The target is ATP synthase subunit delta from Coprococcus sp. OM04-5BH.

Target sequence: MPMTQKTINFARVLLELGMDGSKLQEVRQIFADNPLLVDALICPVVSKKEKLQVVDRLFEGEIKNFLKVLCENDGIDELFEILDCYEKMKLEADNVLCATLVYVTPPDAEQKKKIEDFLCKKYNRTSVRLDMVKDESLLGGFVIKTMDREYDWSLAGRHRMMTQKLVMR

Starting nanobody, numbered sequentially along the chain: QVQLAESGGGLVQPGGSLRLSCSASGGTSGIKSMGWYRQAPGKQRELVASINVRMFFFTNYADSVKGRFTISRDNVEKRVYLEMNNLKPEDTAVYYCNAVRKLYFYWGQGTQVTVSS

Predicted starting complex, target first:
Amino acid sequence: MPMTQKTINFARVLLELGMDGSKLQEVRQIFADNPLLVDALICPVVSKKEKLQVVDRLFEGEIKNFLKVLCENDGIDELFEILDCYEKMKLEADNVLCATLVYVTPPDAEQKKKIEDFLCKKYNRTSVRLDMVKDESLLGGFVIKTMDREYDWSLAGRHRMMTQKLVMR
Amino acid sequence: QVQLAESGGGLVQPGGSLRLSCSASGGTSGIKSMGWYRQAPGKQRELVASINVRMFFFTNYADSVKGRFTISRDNVEKRVYLEMNNLKPEDTAVYYCNAVRKLYFYWGQGTQVTVSS
């Protein structure tokens, strides 16, 4: 699912500001602990001016200014997507490959290392972040998804190939 | 309303493993992320792990659990898992599943994880 251009643009702003990841987690924690704050910032009958005043009262420094700009651009409800997008951009800038591992049975440490080594070599990267997705329809094995490719080493994939060969004539 | 059902907590020895599961039901449209927070006695609730489930997969982990805990999601169901390995006494806490819609957090009832020899 593609990110909105607004999410991408604001994530780039965070990257240019060099925001510390621990500071961003503090922001998430404030929203997690304060549902009345969320009410105030999301409610459509609360004016932008009032939302800016709430942000002024509760936040300090560059993060405060960022949140105010986000409110002014009607983007506050995308905040957490923006933070996630920024963290992913940081990983990519640090030469970390982000990939998805789809499995039925989680790989053991040896299998995971082999997968990571393969991906590091294939993409010329120093390390890999594997996002883990369980999918029983694979019947066994795993599928690796990167931004541009899919590596299907699943039992379901092998079964489909066998079925296609039997039907193709 | 979003309803969250947790399972998998318990008592385990240091170095042991547990797997937590959480499913979301009832008005799950618009959930953007799911995850796990924990609260130890006398401490504030803190993030353990989260996963964005709507736009693209991206996971966040607390530094204290990186390399030991793995969050994952079911490809079909609104369900997340937390695989906890090499558990330490400081991991002892009530673990809460959460879901996020916009900026609103929805919480499960919590499941106790105790790591003790």
């Amino acid at each position: 699912m593609p990110m909105t251009q607004k999410t991408i643009n604001f994530a780039r702003v965070l990257l240019e500001l060099g925001m510390d990841g621990s500071k961003l987690q503090e922001v998430r924690q404030i929203f997690a602990d304060n549902p009345l704050l969320v009410d105030a910032l999301i409610c459509p009958v609360v004016s932008k001016k009032e939302k800016l005043q709430v942000v002024d009262r509760l936040f300090e420094g560059e993060i405060k200014n960022f949140l105010k700009v986000l409110c002014e651009n009607d983007g506050i409800d995308e905040l957490f997507e923006i933070l996630d997008c920024y963290e992913k951009m940081k990983l990519e800038a640090d030469n970390v490959l982000c990939a998805t591992l789809v499995y039925v049975t989680p790989p053991d440490a040896e299998q995971k290392k082999k997968i990571e080594d393969f991906l590091c070599k294939k993409y010329n990267r120093t390390s890999v972040r594997l996002d883990m997705v369980k999918d029983e329809s694979l019947l066994g094995g795993f599928v690796i998804k990167t931004m541009d490719r899919e590596y299907d080493w699943s039992l379901a994939g092998r079964h489909r190939m066998m079925t296609q060969k039997l039907v193709m004539r | 309303q979003v309803q969250l059902a947790e399972s998998g907590g318990g008592l385990v020895q240091p170095g042991g493993s547990l797997r937590l599961s959480c499913s979301a039901s009832g008005g799950t449209s618009g959930i953007k992320s799911m995850g796990w927070y924990r609260q130890a006695p006398g401490k504030q609730r803190e993030l353990v792990a989260s996963i964005n489930v709507r736009m693209f997969f991206f996971t966040n982990y607390a530094d204290s659990v990186k390399g030991r805990f793995t969050i994952s999601r079911d490809n079909v169901e609104k369900r997340v898992y937390l695989e906890m390995n090499n558990l330490k006494p400081e991991d002892t806490a009530v673990y809460y599943c959460n879901a996020v819609r916009k900026l609103y957090f929805y919480w499960g009832q919590g499941t106790q994880v105790t790591v003790s020899s």

All structures and outcomes here are computed, with binding judged from a predicted score for the interface rather than measured.

## Mutant 1

K32Y, V100I and Y104R together make a poorer predicted binder than the starting design, which remains the template. In CDR1, Y32 gives up a salt bridge to target E81 and a hydrogen bond to the D77 backbone, instead packing against target F80, E81 and D84 and hydrogen-bonding to D84. In CDR3, I100 still touches target F80, and R104 turns a hydrogen bond with target D39 into a salt bridge. The binder shifts, losing framework contacts with target Q25 and Q29. Removing a positive charge beside an acidic helix may contribute.

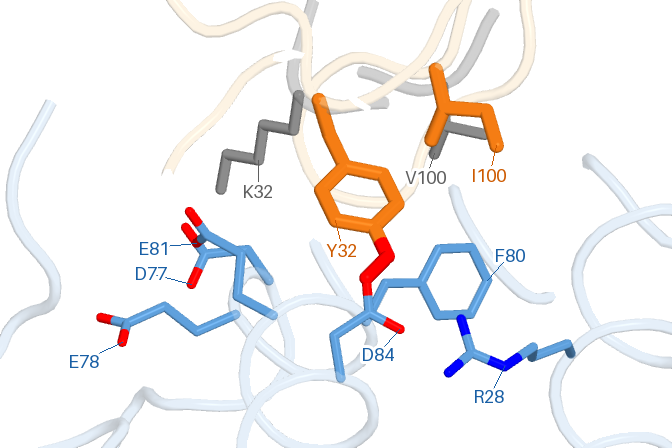
K32Y and V100I near target F80, E81 and D84, with old side chains gray, new ones orange and target residues blue. The close-ups each come from a single predicted structure, whose polar contacts are dashed; the text follows the consensus of the predictions, so the two can differ.

## Mutant 2

Combining F56E, L103V and F105H is predicted to diminish binding sharply, and no reliable pose emerges. In the template, F56 in CDR2 rests on target M3, D84 and C85, while L103 and F105 in CDR3 cover a hydrophobic patch around target F31 and F80. Stripping nonpolar surface from both loops may be too much.

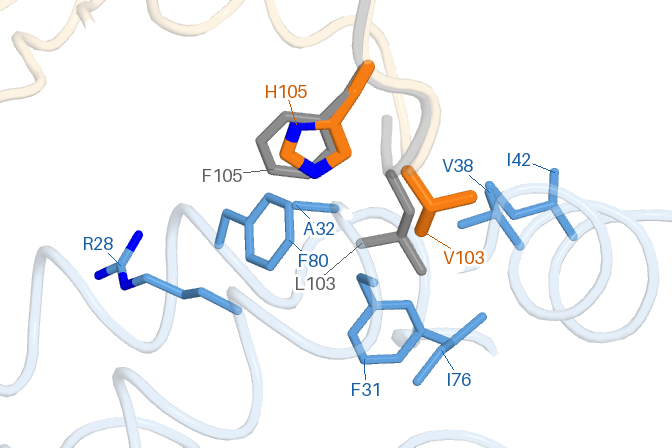
L103V and F105H laid onto the template's pose, near target F31, A32 and F80.

## Mutant 3

R54K, in CDR2, is far inferior by the score and leaves the binder's placement uncertain. R54 only grazes target M1 and lysine keeps the charge, so the contacts do not explain the drop.

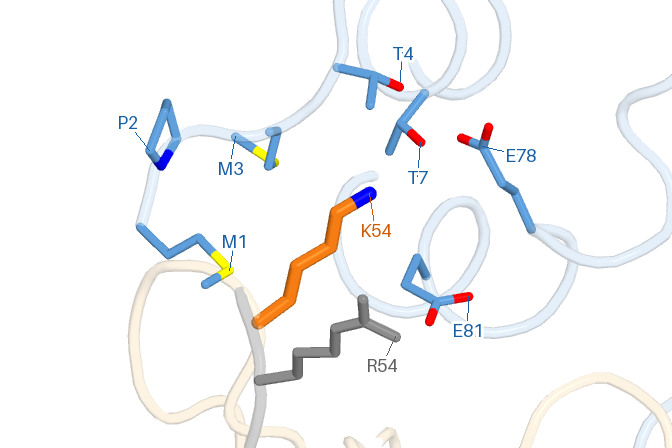
R54K laid onto the template's pose, near target M1 and M3.

## Mutant 4

F56D, L103I and Y104R are predicted to boost binding, and this mutant becomes the template. I103 keeps all of leucine's contacts in the hydrophobic patch and adds target L41. R104 still lies against target V38 and forms a salt bridge with D39. D56 loses the phenylalanine's packing and sits near the like charge of target D131, but binder M55 now covers target D84 and C85. The CDR3 contacts plausibly help, though no change is isolated.

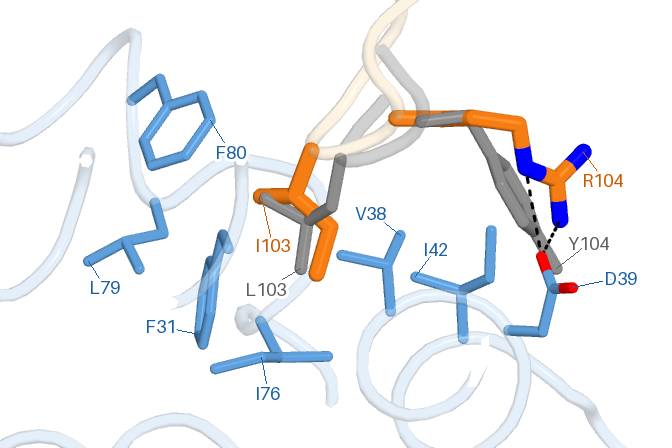
L103I and Y104R near target F31, V38, D39 and I42.

## Mutant 5

With F58V, I103Y and F105Y, the nanobody is a much poorer predicted binder and has no dependable pose. In the template, F58 in CDR2 lies along target D84, E87, K88 and L91, which valine may be too short to span. The tyrosines would also bring hydroxyl groups, and extra bulk at 103, to the hydrophobic patch.

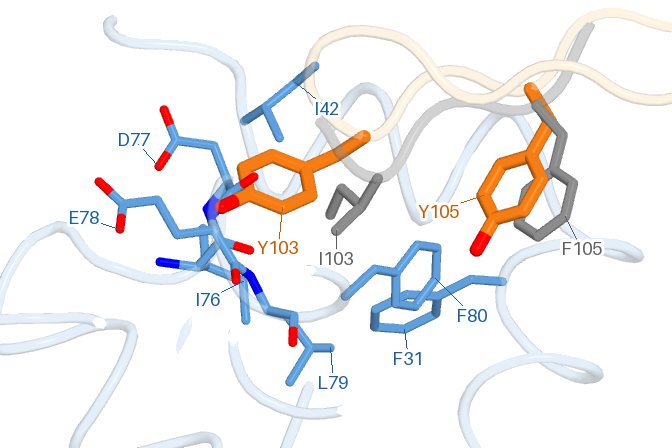
I103Y and F105Y laid onto the template's pose, near target F31, I76 and F80.

## Mutant 6

V100K alone is predicted to diminish binding greatly, leaving no convincing complex. V100 packs against target F80. A lysine would put a charge beside that ring and near target R28, which probably suits the site less than a compact nonpolar group.

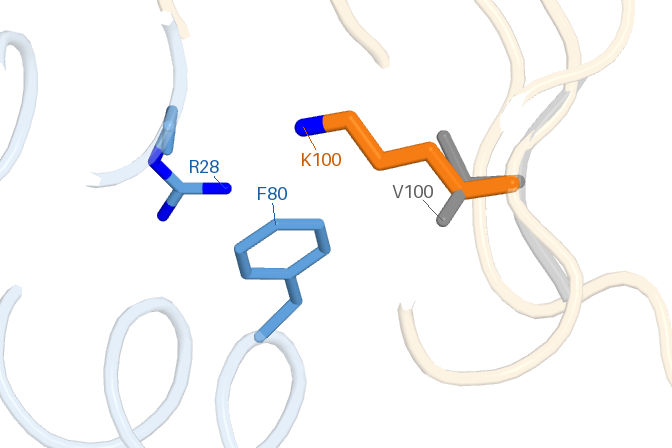
V100K laid onto the template's pose, near target R28 and F80.

## Mutant 7

The mutant carrying F57L, I103V and F105Y is far inferior by the score. In CDR2, L57 trades contacts with target K88, C98, A99 and T100 for D131. V103 loses target L41, I42, I76 and L79 while picking up D77. Y105 retains the ring's packing and adds a hydrogen bond to the backbone of target R28. Packing thins at two sites, but the blame cannot be assigned to either.

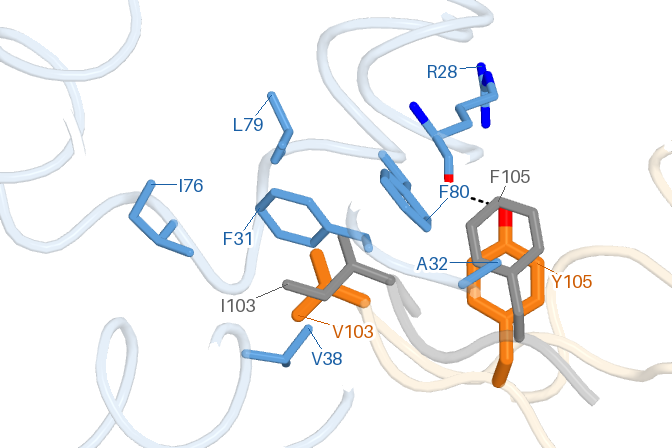
I103V and F105Y near target R28, F31 and F80.

## Mutant 8

F58L gives a better predicted binder and is carried forward as the template. Leucine keeps the contacts with target D84, E87 and K88, releasing L91. Binder F57 takes over from T59 in backbone hydrogen bonding to target R129 and now touches D131, while binder N60 gains a hydrogen bond to target Q25. The smaller side chain may let CDR2 settle more favorably.

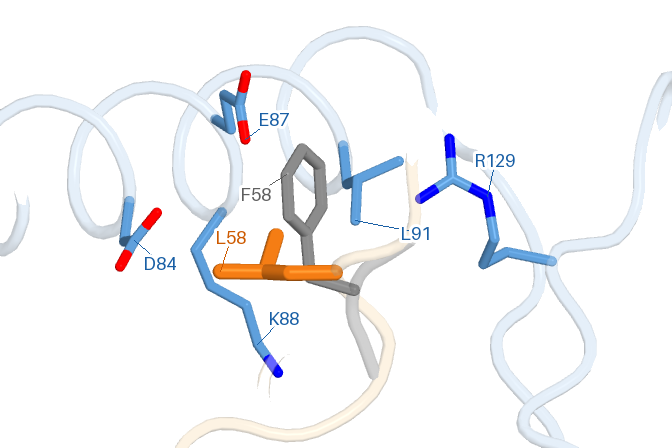
F58L near target D84, E87, K88 and L91.

## Mutant 9

On its own, I103V is predicted to diminish binding severely, with no trustworthy pose. I103 contacts target F31, V38, I42, I76, D77 and F80. Valine is one carbon smaller and may fill this site less well in the present template.

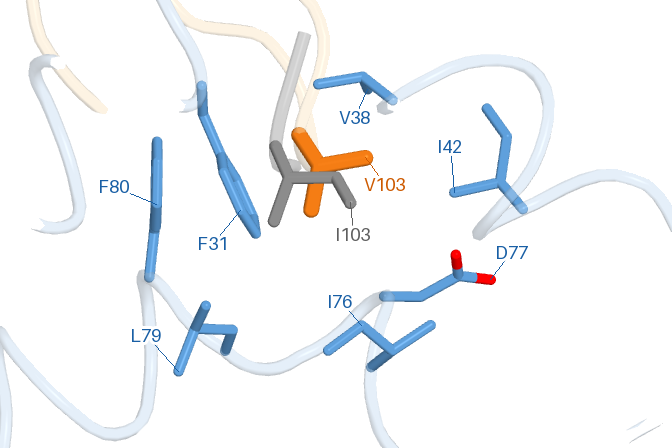
I103V laid onto the template's pose, near target F31, I42, I76 and F80.

## Mutant 10

F105H makes a far poorer predicted binder. The pose is different: H105 touches target A32 and hydrogen-bonds to its backbone, but the contacts with target F31 and F80 are gone. The more polar ring appears to be a weak substitute against those aromatic residues.

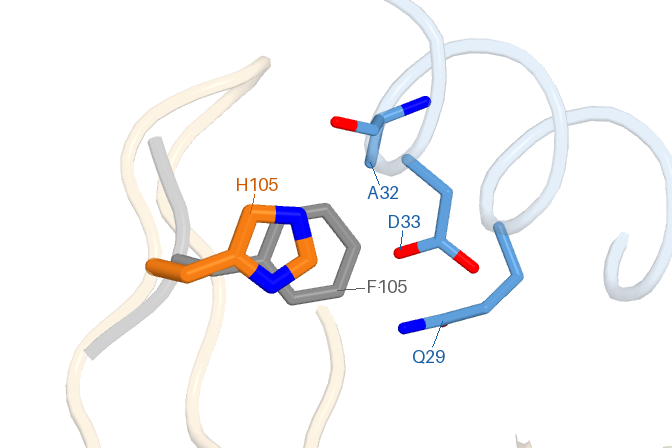
F105H near target Q29, A32 and D33, with the old binder laid onto the new pose.

## Mutant 11

Together, K32R, I103V and F105H are far inferior by the score, and the complex cannot be placed with confidence. Arginine keeps the charge that K32 uses in this template to pair with target D84. The other two changes each scored badly alone, so the result says little about R32.

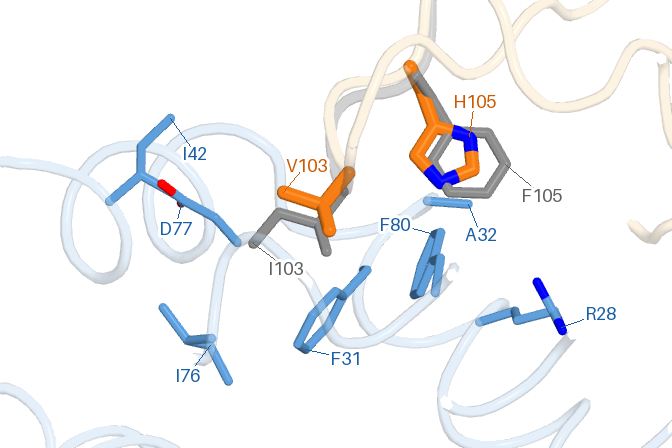
I103V and F105H laid onto the template's pose, near target F31, A32 and F80.

## Mutant 12

K32R, R54K and I103V are jointly superior by the score, and all three enter the template. R32 keeps the salt bridge to target D84, packs against E81 instead of F80, and avoids lysine's close approach to the positive target R28. K54 rests on target M1. V103 holds target F31, D77 and F80 and gains L79, but loses V38, I42 and I76. Binder F105 adds target R28.

R54K and I103V each scored far worse alone, so their effects seem to depend on context. R32 may compensate, but no mutant tests it separately.

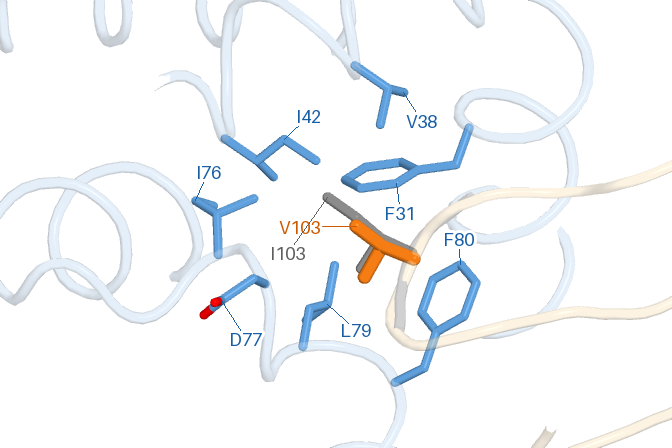
I103V near target F31, D77, L79 and F80.

## Mutant 13

R32N, N52Y and D56H are predicted to diminish binding substantially. N32 loses the salt bridge to target D84 and only brushes F80 and E81. In CDR2, Y52 swaps a hydrogen bond to target D84 for one to R28, while H56 hydrogen-bonds to target D131. Binder K102 also loses its salt bridge to target D77. New salt bridges from binder K54 and R73 do not make up the difference, suggesting that the polar contacts to target D84 matter.

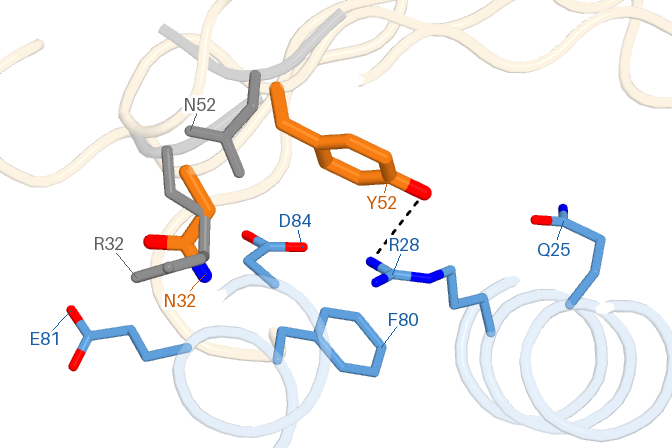
R32N and N52Y near target R28, E81 and D84.

## Mutant 14

F105H, on the current template, yields a much poorer predicted binder. F105 lies against target R28, F31, A32 and F80, whereas histidine makes no lasting contact. The salt bridge between binder K102 and target D77 also disappears, consistent with phenylalanine anchoring CDR3.

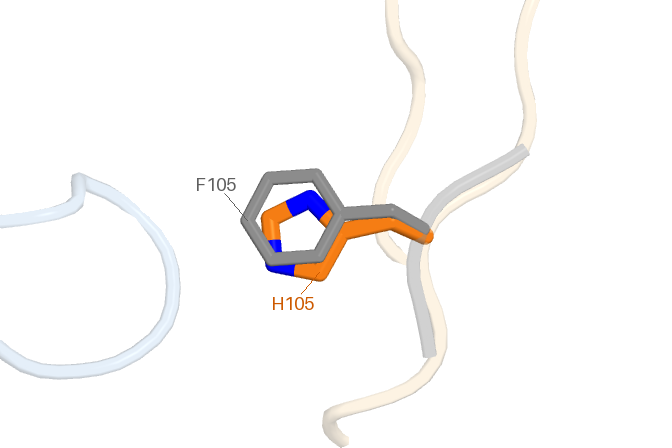
F105H with the old binder laid onto the new pose, and no target residue close enough to draw.

## Mutant 15

D56R leaves predicted binding about the same, and the template stands. Arginine keeps the backbone hydrogen bond to target K88, adds a hydrogen bond to target T100 and replaces a like-charge approach to D131 with a salt bridge. Binder R73 also pairs with target D131, while binder F57 loses its backbone bond there. Better charge matching at this site brings no clear gain.

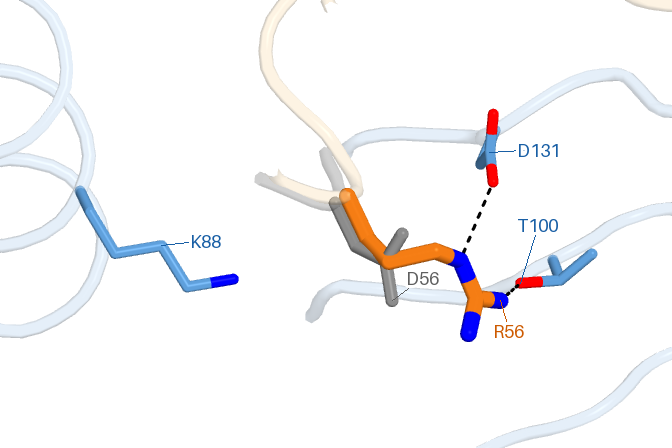
D56R near target K88, T100 and D131.

## Mutant 16

F57A, L58I and T59I are roughly level with the template by the score and are not kept. A57 retains target C98 and the backbone bond to R129 but loses A99 and D131. I58 matches leucine's contacts, and I59 adds packing and a backbone bond to target R129. The ring at 57 seems dispensable in this combination, perhaps because I59 compensates.

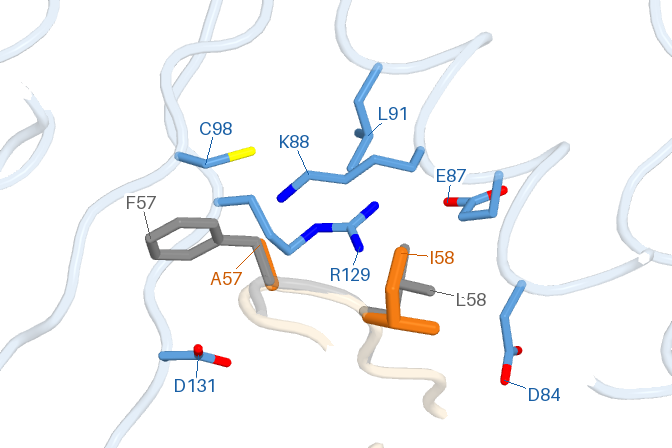
F57A and L58I near target E87, K88, C98 and R129.

## Mutant 17

L58G, V103A and R104L produce a far poorer predicted binder with no credible pose. Glycine removes the side chain lying along target D84, E87 and K88, alanine offers less to the hydrophobic patch, and leucine cannot form a salt bridge with target D39. Any of these could contribute.

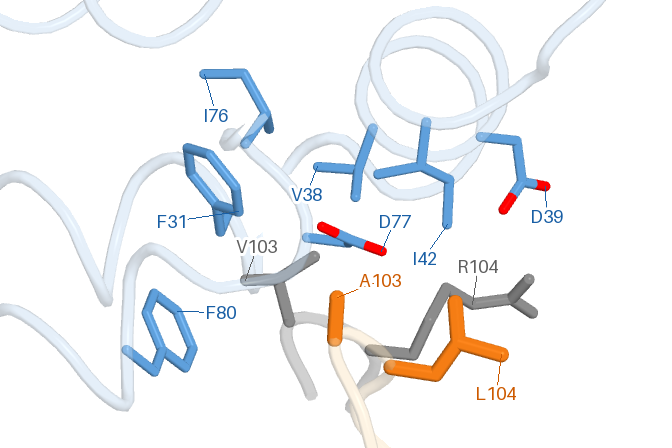
V103A and R104L laid onto the template's pose, near target F31, D39 and F80.

## What the predictions favor

The best design is mutant 12, a far better predicted binder than the start, with a confidently modelled interface. It differs from the start by K32R, R54K, F56D, F58L, L103V and Y104R.

Final sequence: QVQLAESGGGLVQPGGSLRLSCSASGGTSGIRSMGWYRQAPGKQRELVASINVKMDFLTNYADSVKGRFTISRDNVEKRVYLEMNNLKPEDTAVYYCNAVRKVRFYWGQGTQVTVSS

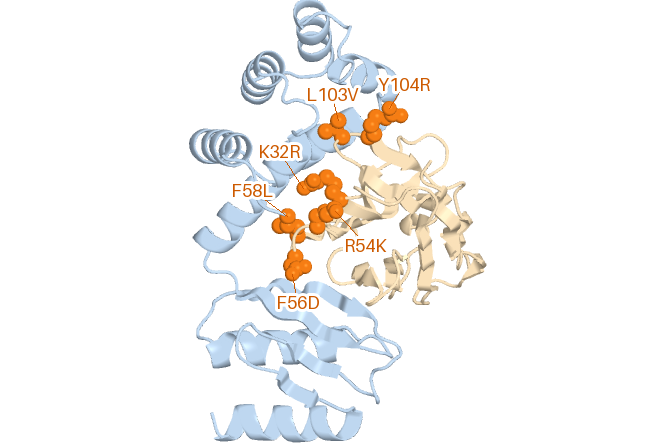
The final complex, with the target pale blue, the binder pale orange and side chains that differ from the start as orange spheres.

The predictions favor a nonpolar CDR3 against the patch around target F31 and F80: phenylalanine at binder 105, valine at 100 and an aliphatic residue at 103. Valine at 103 succeeds only alongside R32 and K54. Around that patch, the best design pairs binder R32 with target D84, K102 with D77 and R104 with D39, and binder N52 also hydrogen-bonds to target D84.

In CDR2, leucine is preferred to phenylalanine at 58, along target D84, E87 and K88, while 56 accepts either charge. Framework residues R73 and N75, never varied, make backbone hydrogen bonds along target M132 to K134.

The clearest changes to avoid are histidine at binder 105 and lysine at 100. Neutral residues at 32 and valine or glycine at 58 are also suspect, though they were tried only in combinations. Even conservative changes at 54 and 103 need judging together with the rest of the design.